Engineer: A leucine sits among acidic residues in a loop of our target, phosphoribosylformylglycinamidine synthase subunit PurS from Microbacteriaceae.

The target sequence is MPTIVVQVMPKEELLDPQGKAVAGALARLGKSHFGDVRVGKRFEITTDREVSAELMEEVTGIADELLANGVIEDVISISVQGVELTDLEDDDESSIPLDTNEIPLTLPEGD

The starting nanobody is DVQLQASGGGSVQAGGSLRLSCVASQNSFRFMNAGWYRQVPGSQRERVALIKNGVTSYAGSVEGRFTISRDNAKNSIYLQMNNLKPEDSAVYYCRADQLGTYWGQGTQVTVSS

Structure prediction before any mutation:
């Protein structure tokens, strides 16, 4: 069963009370060389459905409507855990870091 | 399937500017790596500008003249092209990567001397 991972963080411009509390605790422990702490949420959603572009769009809708409070939080990422994606390949140490292995030098990549 | 629609191409004189737009059919686009490529008929398609994991990069031939940007509220990426040269004439394609590689249809840019 694939697992979809959704990460949510407080908006950068807003107070994060939980992060502020952690930063305060660090200061009280004498660790004031650490600055801001920001605390977010990680959702691990299991499904019996095959991973598809349509599923990822459905999960995006769920994240926006249910997992993040859009007034105070942002959805930072949505990814698939435990499923190897076609565009996720290890780069050669000497190669270009962007998906050059998927693109022929002569033609656009297409369906 | 993710659909990408590129637009904003046209004809301009050398030294001019154009702004290309690419809009995606899905909101999940904002989490995809995306970018712009270009191709002149009979030549290799080349990378122009990318946004990957929030980091922008540019081909050396366009650095300082072109700027890629992203507007997640509009499910769009843009390419601002300034100080255009005849060698920038090409079909420009937008691309996004998620479960696979998705391409737009392309938009023609023609720069005349």
């Amino acid at each position: 069963m694939p697992t979809i991972v959704v990460q949510v963080m407080p908006k950068e411009e807003l107070l994060d009370p939980q992060g502020k509390a952690v930063a305060g605790a660090l200061a009280r422990l004498g660790k004031s060389h650490f600055g801001d702490v920001r605390v977010g949420k990680r959702f691990e959603i299991t499904t019996d459905r095959e991973v598809s572009a349509e599923l990822m769009e459905e999960v995006t809708g769920i994240a926006d409507e249910l997992l993040a409070n859009g007034v105070i939080e942002d959805v930072i990422s949505i990814s698939v855990q435990g499923v190897e994606l076609t565009d996720l390949e290890d780069d050669d140490e000497s190669s270009i870091p962007l998906d050059t292995n998927e693109i022929p030098l002569t033609l656009p990549e297409g369906d | 399937d993710v659909q990408l629609q590129a637009s904003g191409g046209g004809s301009v004189q050398a030294g001019g500017s154009l702004r290309l737009s690419c809009v995606a059919s899905q909101n999940s686009f904002r989490f995809m790596n995306a970018g712009w490529y270009r191709q002149v008929p009979g030549s290799q398609r080349e990378r122009v500008a990318l946004i990957k994991n929030g980091v922008t990069s540019y081909a050396g031939s366009v650095e300082g003249r072109f700027t890629i940007s992203r507007d997640n509220a509009k499910n769009s990426i843009y390419l601002q092209m300034n100080n255009l040269k005849p060698e920038d004439s090409a079909v420009y394609y937008c691309r996004a990567d998620q479960l696979g590689t998705y391409w737009g249809q392309g938009t023609q840019v023609t720069v005349s001397s």

Analyst: Numbering is sequential along each chain, with no antibody scheme. All structures and outcomes here are computed, so experiments could disagree.

Engineer: Trial 1 combines N27Y, F31A and L99F. Binder N27 hydrogen-bonds to target E57, F31 lies on target residues 75 to 78, and L99 on target V51 and S52. What happens to complex formation?

Analyst: It is predicted to be strongly disfavored, with no reliable pose. Any of the three mutations could be responsible.

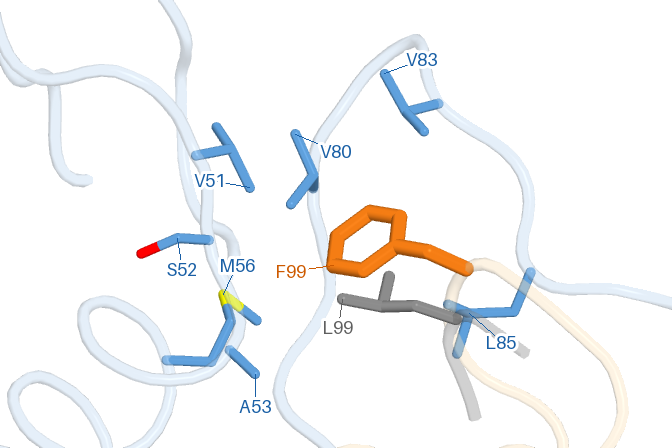
L99F near target V51, S52 and M56, with the old side chain gray, the new one orange and target residues blue. Dashes in these pictures mark polar contacts in a single prediction; the description keeps to bonds found in a majority of the models.

Engineer: Binder S28, in CDR1, makes a backbone hydrogen bond to target E57. Does binding drop with S28M?

Analyst: Yes, predicted binding drops sharply, and no dependable pose emerges. Methionine retains the backbone, so that bond alone doesn't explain it.

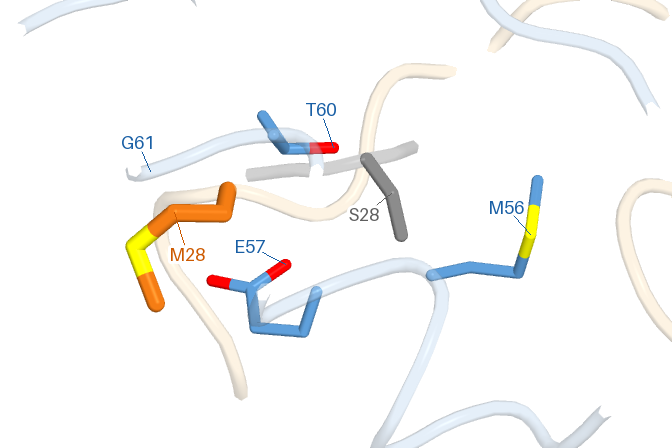
S28M laid onto the earlier pose, near target M56, E57 and T60.

Engineer: Binder Q26 and N27 contact target E57, and D97 touches target D87. What's the verdict on Q26N, N27T and D97F together?

Analyst: Unfavorable: much weaker predicted binding and no credible pose. Several polar contacts are altered at once, so the cause is unresolved.

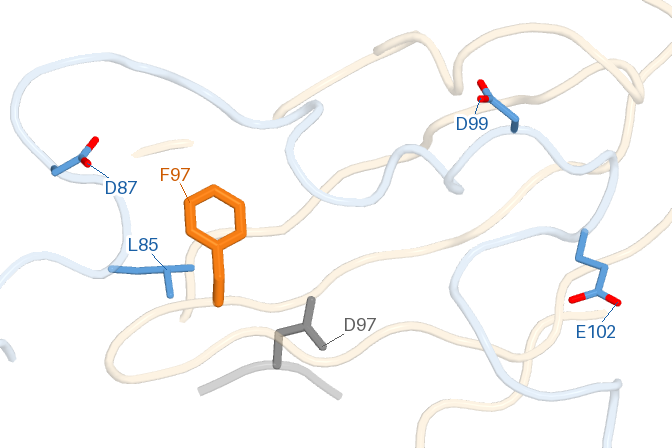
D97F near target L85 and D87.

Engineer: How does S28A, at the serine bonded to target E57, affect complex formation?

Analyst: It is predicted to be heavily disfavored, again without a settled pose. Alanine adds no bulk, so perhaps the missing hydroxyl matters.

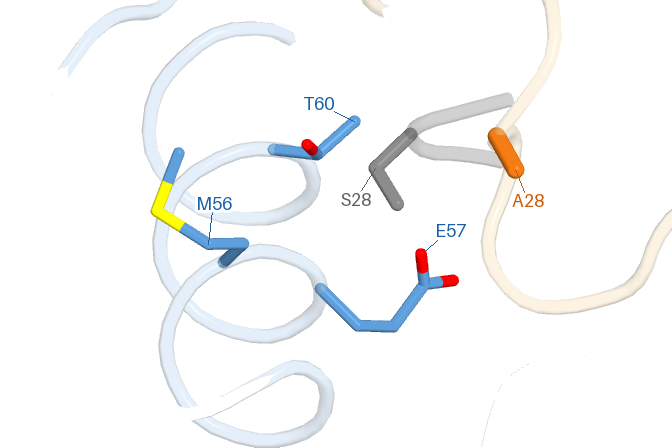
S28A laid onto the earlier pose, near target M56, E57 and T60.

Engineer: Next come Q26H, S28W and N33D. Binder Q26 and S28 touch target E57, while N33 has no stable contact. Does binding drop?

Analyst: No, predicted binding climbs, making this the running best. In a shifted pose, H26 meets target A53, E54 and E57, hydrogen-bonding to E54. W28 covers target A53 and M56 and keeps the backbone bond, while D33 reaches target L88. CDR3 gains hydrogen bonds to target T86 and L88. The broad indole plausibly suits the helix's nonpolar patch, but no mutation earns sole credit.

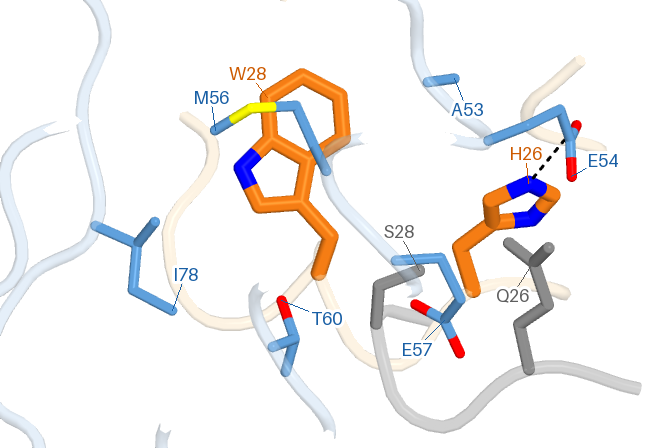
S28W and Q26H near target A53, E54, M56 and E57.

Engineer: Binder K52, in CDR2, now forms salt bridges with target D87 and E89. What's the verdict on K52N?

Analyst: Unfavorable: weaker predicted binding. N52 holds no lasting contact, and binder R95 and D97 lose hydrogen bonds to the loop. A short, neutral amide probably cannot replace lysine's reach and charge.

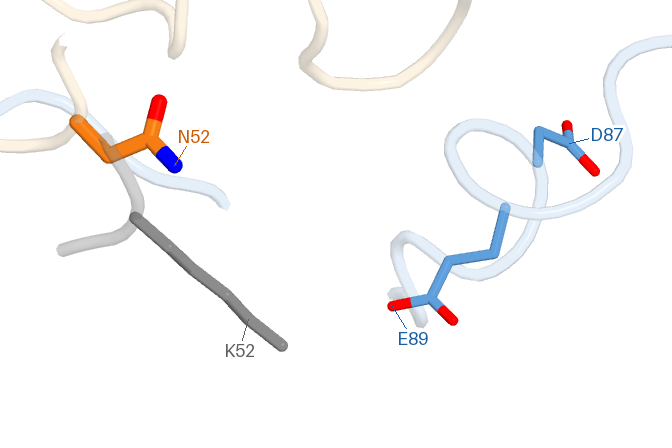
K52N near target D87 and E89.

Engineer: Binder D97 hydrogen-bonds to target T86 and rests against D87 and L88. What does D97N do to complex formation?

Analyst: It is predicted to be disfavored. N97 keeps the bond, but the shifted pose puts binder D33 near the like-charged target D87. Binder R95 trades a bond to the target's D87 backbone for a salt bridge with D91. The aspartate may help position its neighbors.

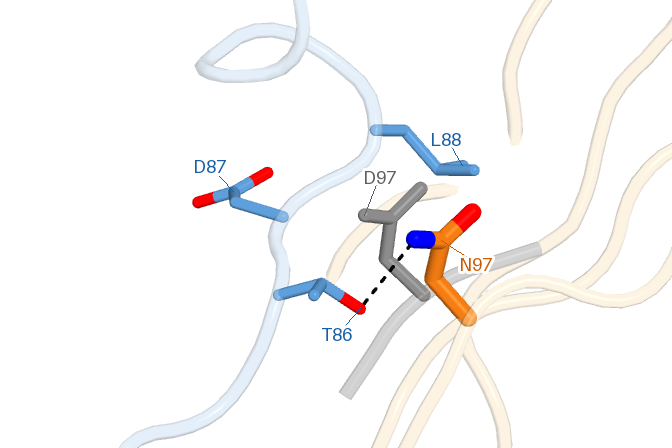
D97N near target T86, D87 and L88.

Engineer: Binder Q98 hydrogen-bonds to target T86 through its backbone. Does binding drop with Q98M?

Analyst: Yes, steeply, in the prediction. M98 only grazes target M56 and L85, and binder Y37 and R95 lose bonds to the loop's backbone. Glutamine's polar side chain may help hold CDR3 in register.

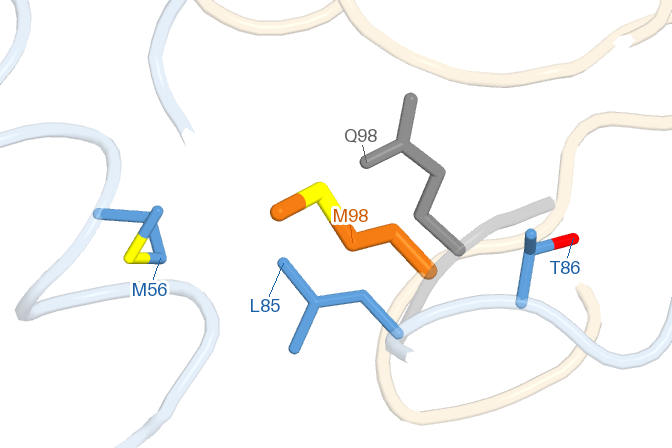
Q98M near target M56, L85 and T86.

Engineer: Binder A34 just brushes target L88. What's the verdict on A34V?

Analyst: Favorable: stronger predicted binding, so it joins the running best. V34 is equally peripheral, but the pose moves. Binder R47 gains a salt bridge with target E89, Q98 bonds to the target's I78 backbone, and L99 exchanges target V51 and L85 for V83. The benefit looks indirect, perhaps through packing within the nanobody.

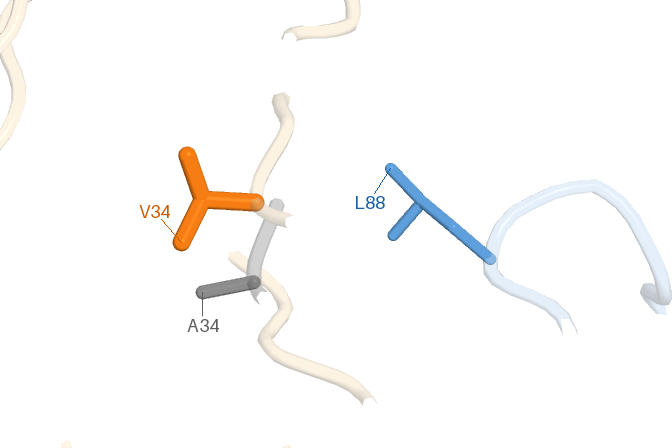
A34V near target L88.

Engineer: Binder L99 now sits against target M56, V80 and V83. How does L99F alone affect complex formation?

Analyst: It is predicted to be strongly disfavored, with no trustworthy pose. Both residues are hydrophobic, so the rigid, larger ring is probably the wrong shape.

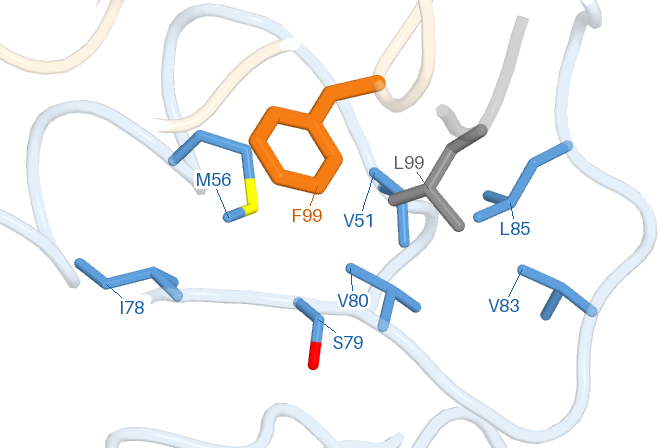
L99F near target M56, V80 and V83.

Engineer: Binder L50 lies against target L88 and E89. Does binding drop with L50I?

Analyst: No, predicted binding holds about steady, and the running best keeps leucine. I50 touches the same pair despite a pose shift, suggesting either branching pattern fits.

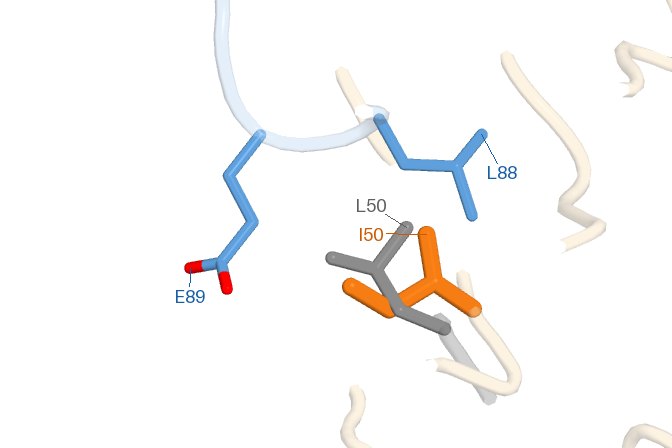
L50I near target L88 and E89.

Engineer: Binder H26 and W28 cover target A53 and its helix neighbors, and G100's backbone bonds to target T86. What's the verdict on H26Q, W28S and G100Y?

Analyst: Unfavorable: far weaker predicted binding. Q26 and S28 contact only target E57, Y100 meets target I103, and binder R47 loses its salt bridge. Uncovering target A53 and M56 may be costly, though tyrosine's share is unknown.

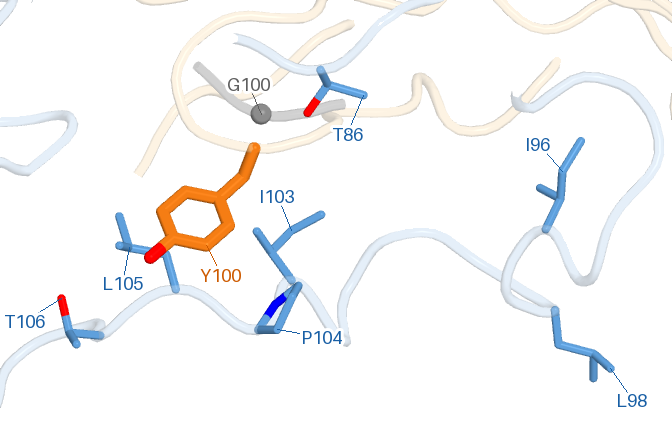
G100Y near target T86 and I103.

Engineer: Binder D33 touches target L88, G35 skims it, and K52 pairs with target D87 and E89. What do D33Y, G35R and K52L do to complex formation?

Analyst: It is predicted to be greatly disfavored, leaving no convincing pose. Losing lysine's charge fits the K52N result, but added bulk at the other positions could also contribute.

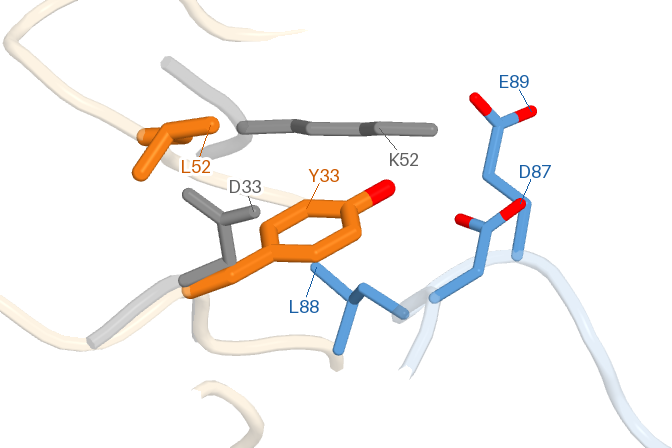
K52L and D33Y laid onto the earlier pose, near target D87, L88 and E89.

Engineer: Binder D33 contacts target L88, L99 contacts target M56, V80 and V83, and Y102 grazes target A53. Does binding drop with D33N, L99F and Y102F?

Analyst: Yes, predicted binding plunges, and the pose is uncertain. L99F does that alone, so we learn little about the other two.

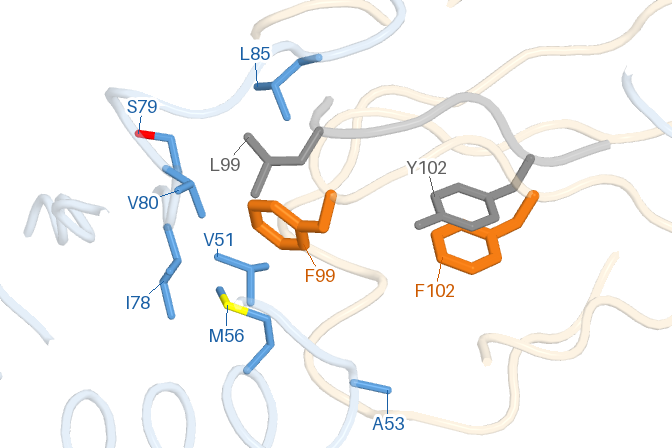
L99F and Y102F near target A53, M56 and V80.

Engineer: Binder G100 offers only its backbone bond to target T86. What's the verdict on G100W?

Analyst: Favorable: stronger predicted binding, and it enters the running best. W100 keeps that bond and rests on target V51 and S52. As the pose shifts, binder Y37 and R47 both engage target D91. The indole likely buries surface that glycine leaves open.

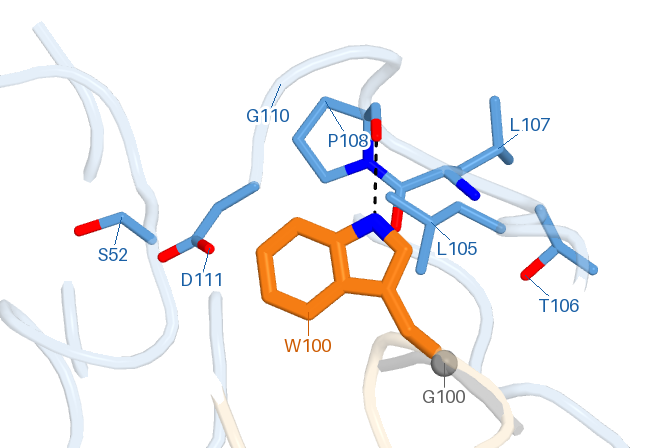
G100W near target S52, L105 and L107.

Engineer: Binder F31 spans target V75, I76, S77 and I78. How does F31I affect complex formation?

Analyst: It is predicted to be disfavored. I31 misses target I76, and both bonds to target D91 disappear, although binder L99 gains target L85. A flat ring probably covers this strand better.

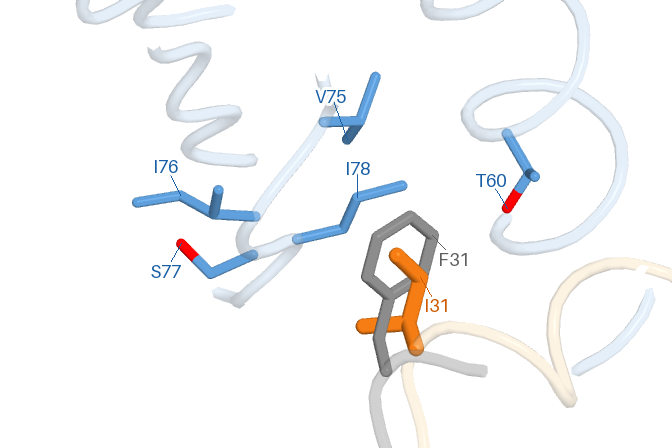
F31I near target V75, I76, S77 and I78.

Engineer: Binder L99 nestles against target M56 and V80. Does binding drop with L99K?

Analyst: Yes, the predicted drop is large. K99 contacts target V51 instead, and binder Y37 loses its bonds to the loop. Even on an acidic target, this nonpolar patch appears to resist a charge.

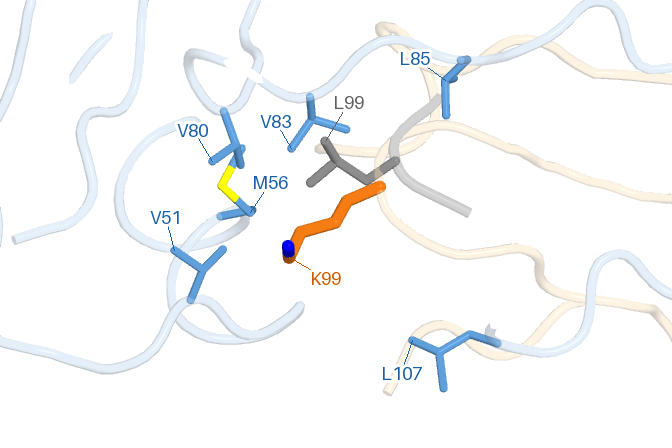
L99K near target V51, M56 and V80.

Engineer: Binder W28 covers target A53 and M56, with its backbone bonded to target E57. What's the verdict on W28V?

Analyst: Unfavorable: much weaker predicted binding, with no reliable pose. Given the methionine and alanine results, hydrophobicity alone seems insufficient. Tryptophan's broad surface probably matters.

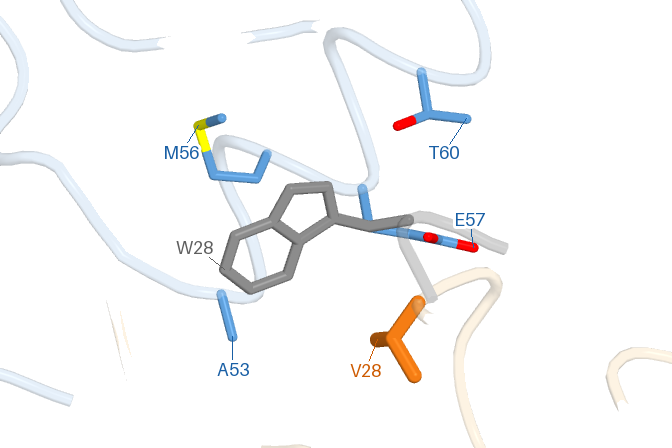
W28V laid onto the earlier pose, near target A53, M56 and E57.

Engineer: Which design is best overall?

Analyst: The one carrying Q26H, S28W, N33D, A34V and G100W. Its predicted binding is far better than the start's, with a confidently modelled interface.

Its sequence is DVQLQASGGGSVQAGGSLRLSCVASHNWFRFMDVGWYRQVPGSQRERVALIKNGVTSYAGSVEGRFTISRDNAKNSIYLQMNNLKPEDSAVYYCRADQLWTYWGQGTQVTVSS

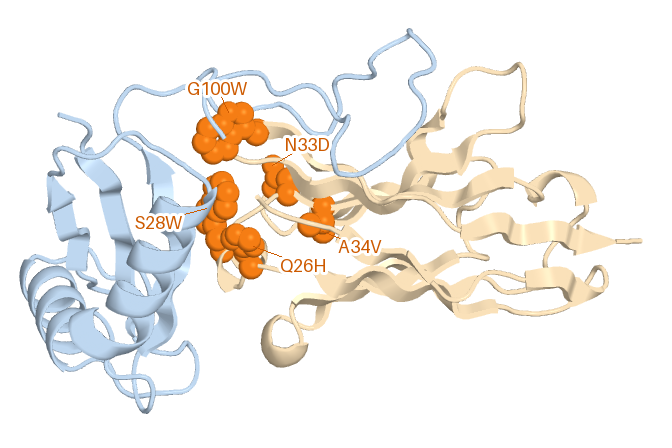
The final complex, target pale blue and binder pale orange, with side chains that differ from the start as orange spheres.

Engineer: What does this target want from a binder?

Analyst: The predictions favor broad aromatics on its helix and strand: binder W28 over target A53 and M56, F31 along target residues 75 to 78, and W100 beside target V51 and S52. Leucine suits binder position 99, against target M56 and V80. Binder H26 and N27 meet target E57, and R30 pairs with target D64.

Along the acidic loop, they favor positive charge at binder 47, 52 and 95, with D97 and Q98 hydrogen-bonding to target T86. Valine is preferred to alanine at binder 34, and either leucine or isoleucine serves at 50.

On the binder, they argue against alanine, valine or methionine at 28, isoleucine at 31, neutralizing K52 or D97, methionine at 98, and phenylalanine or lysine at 99.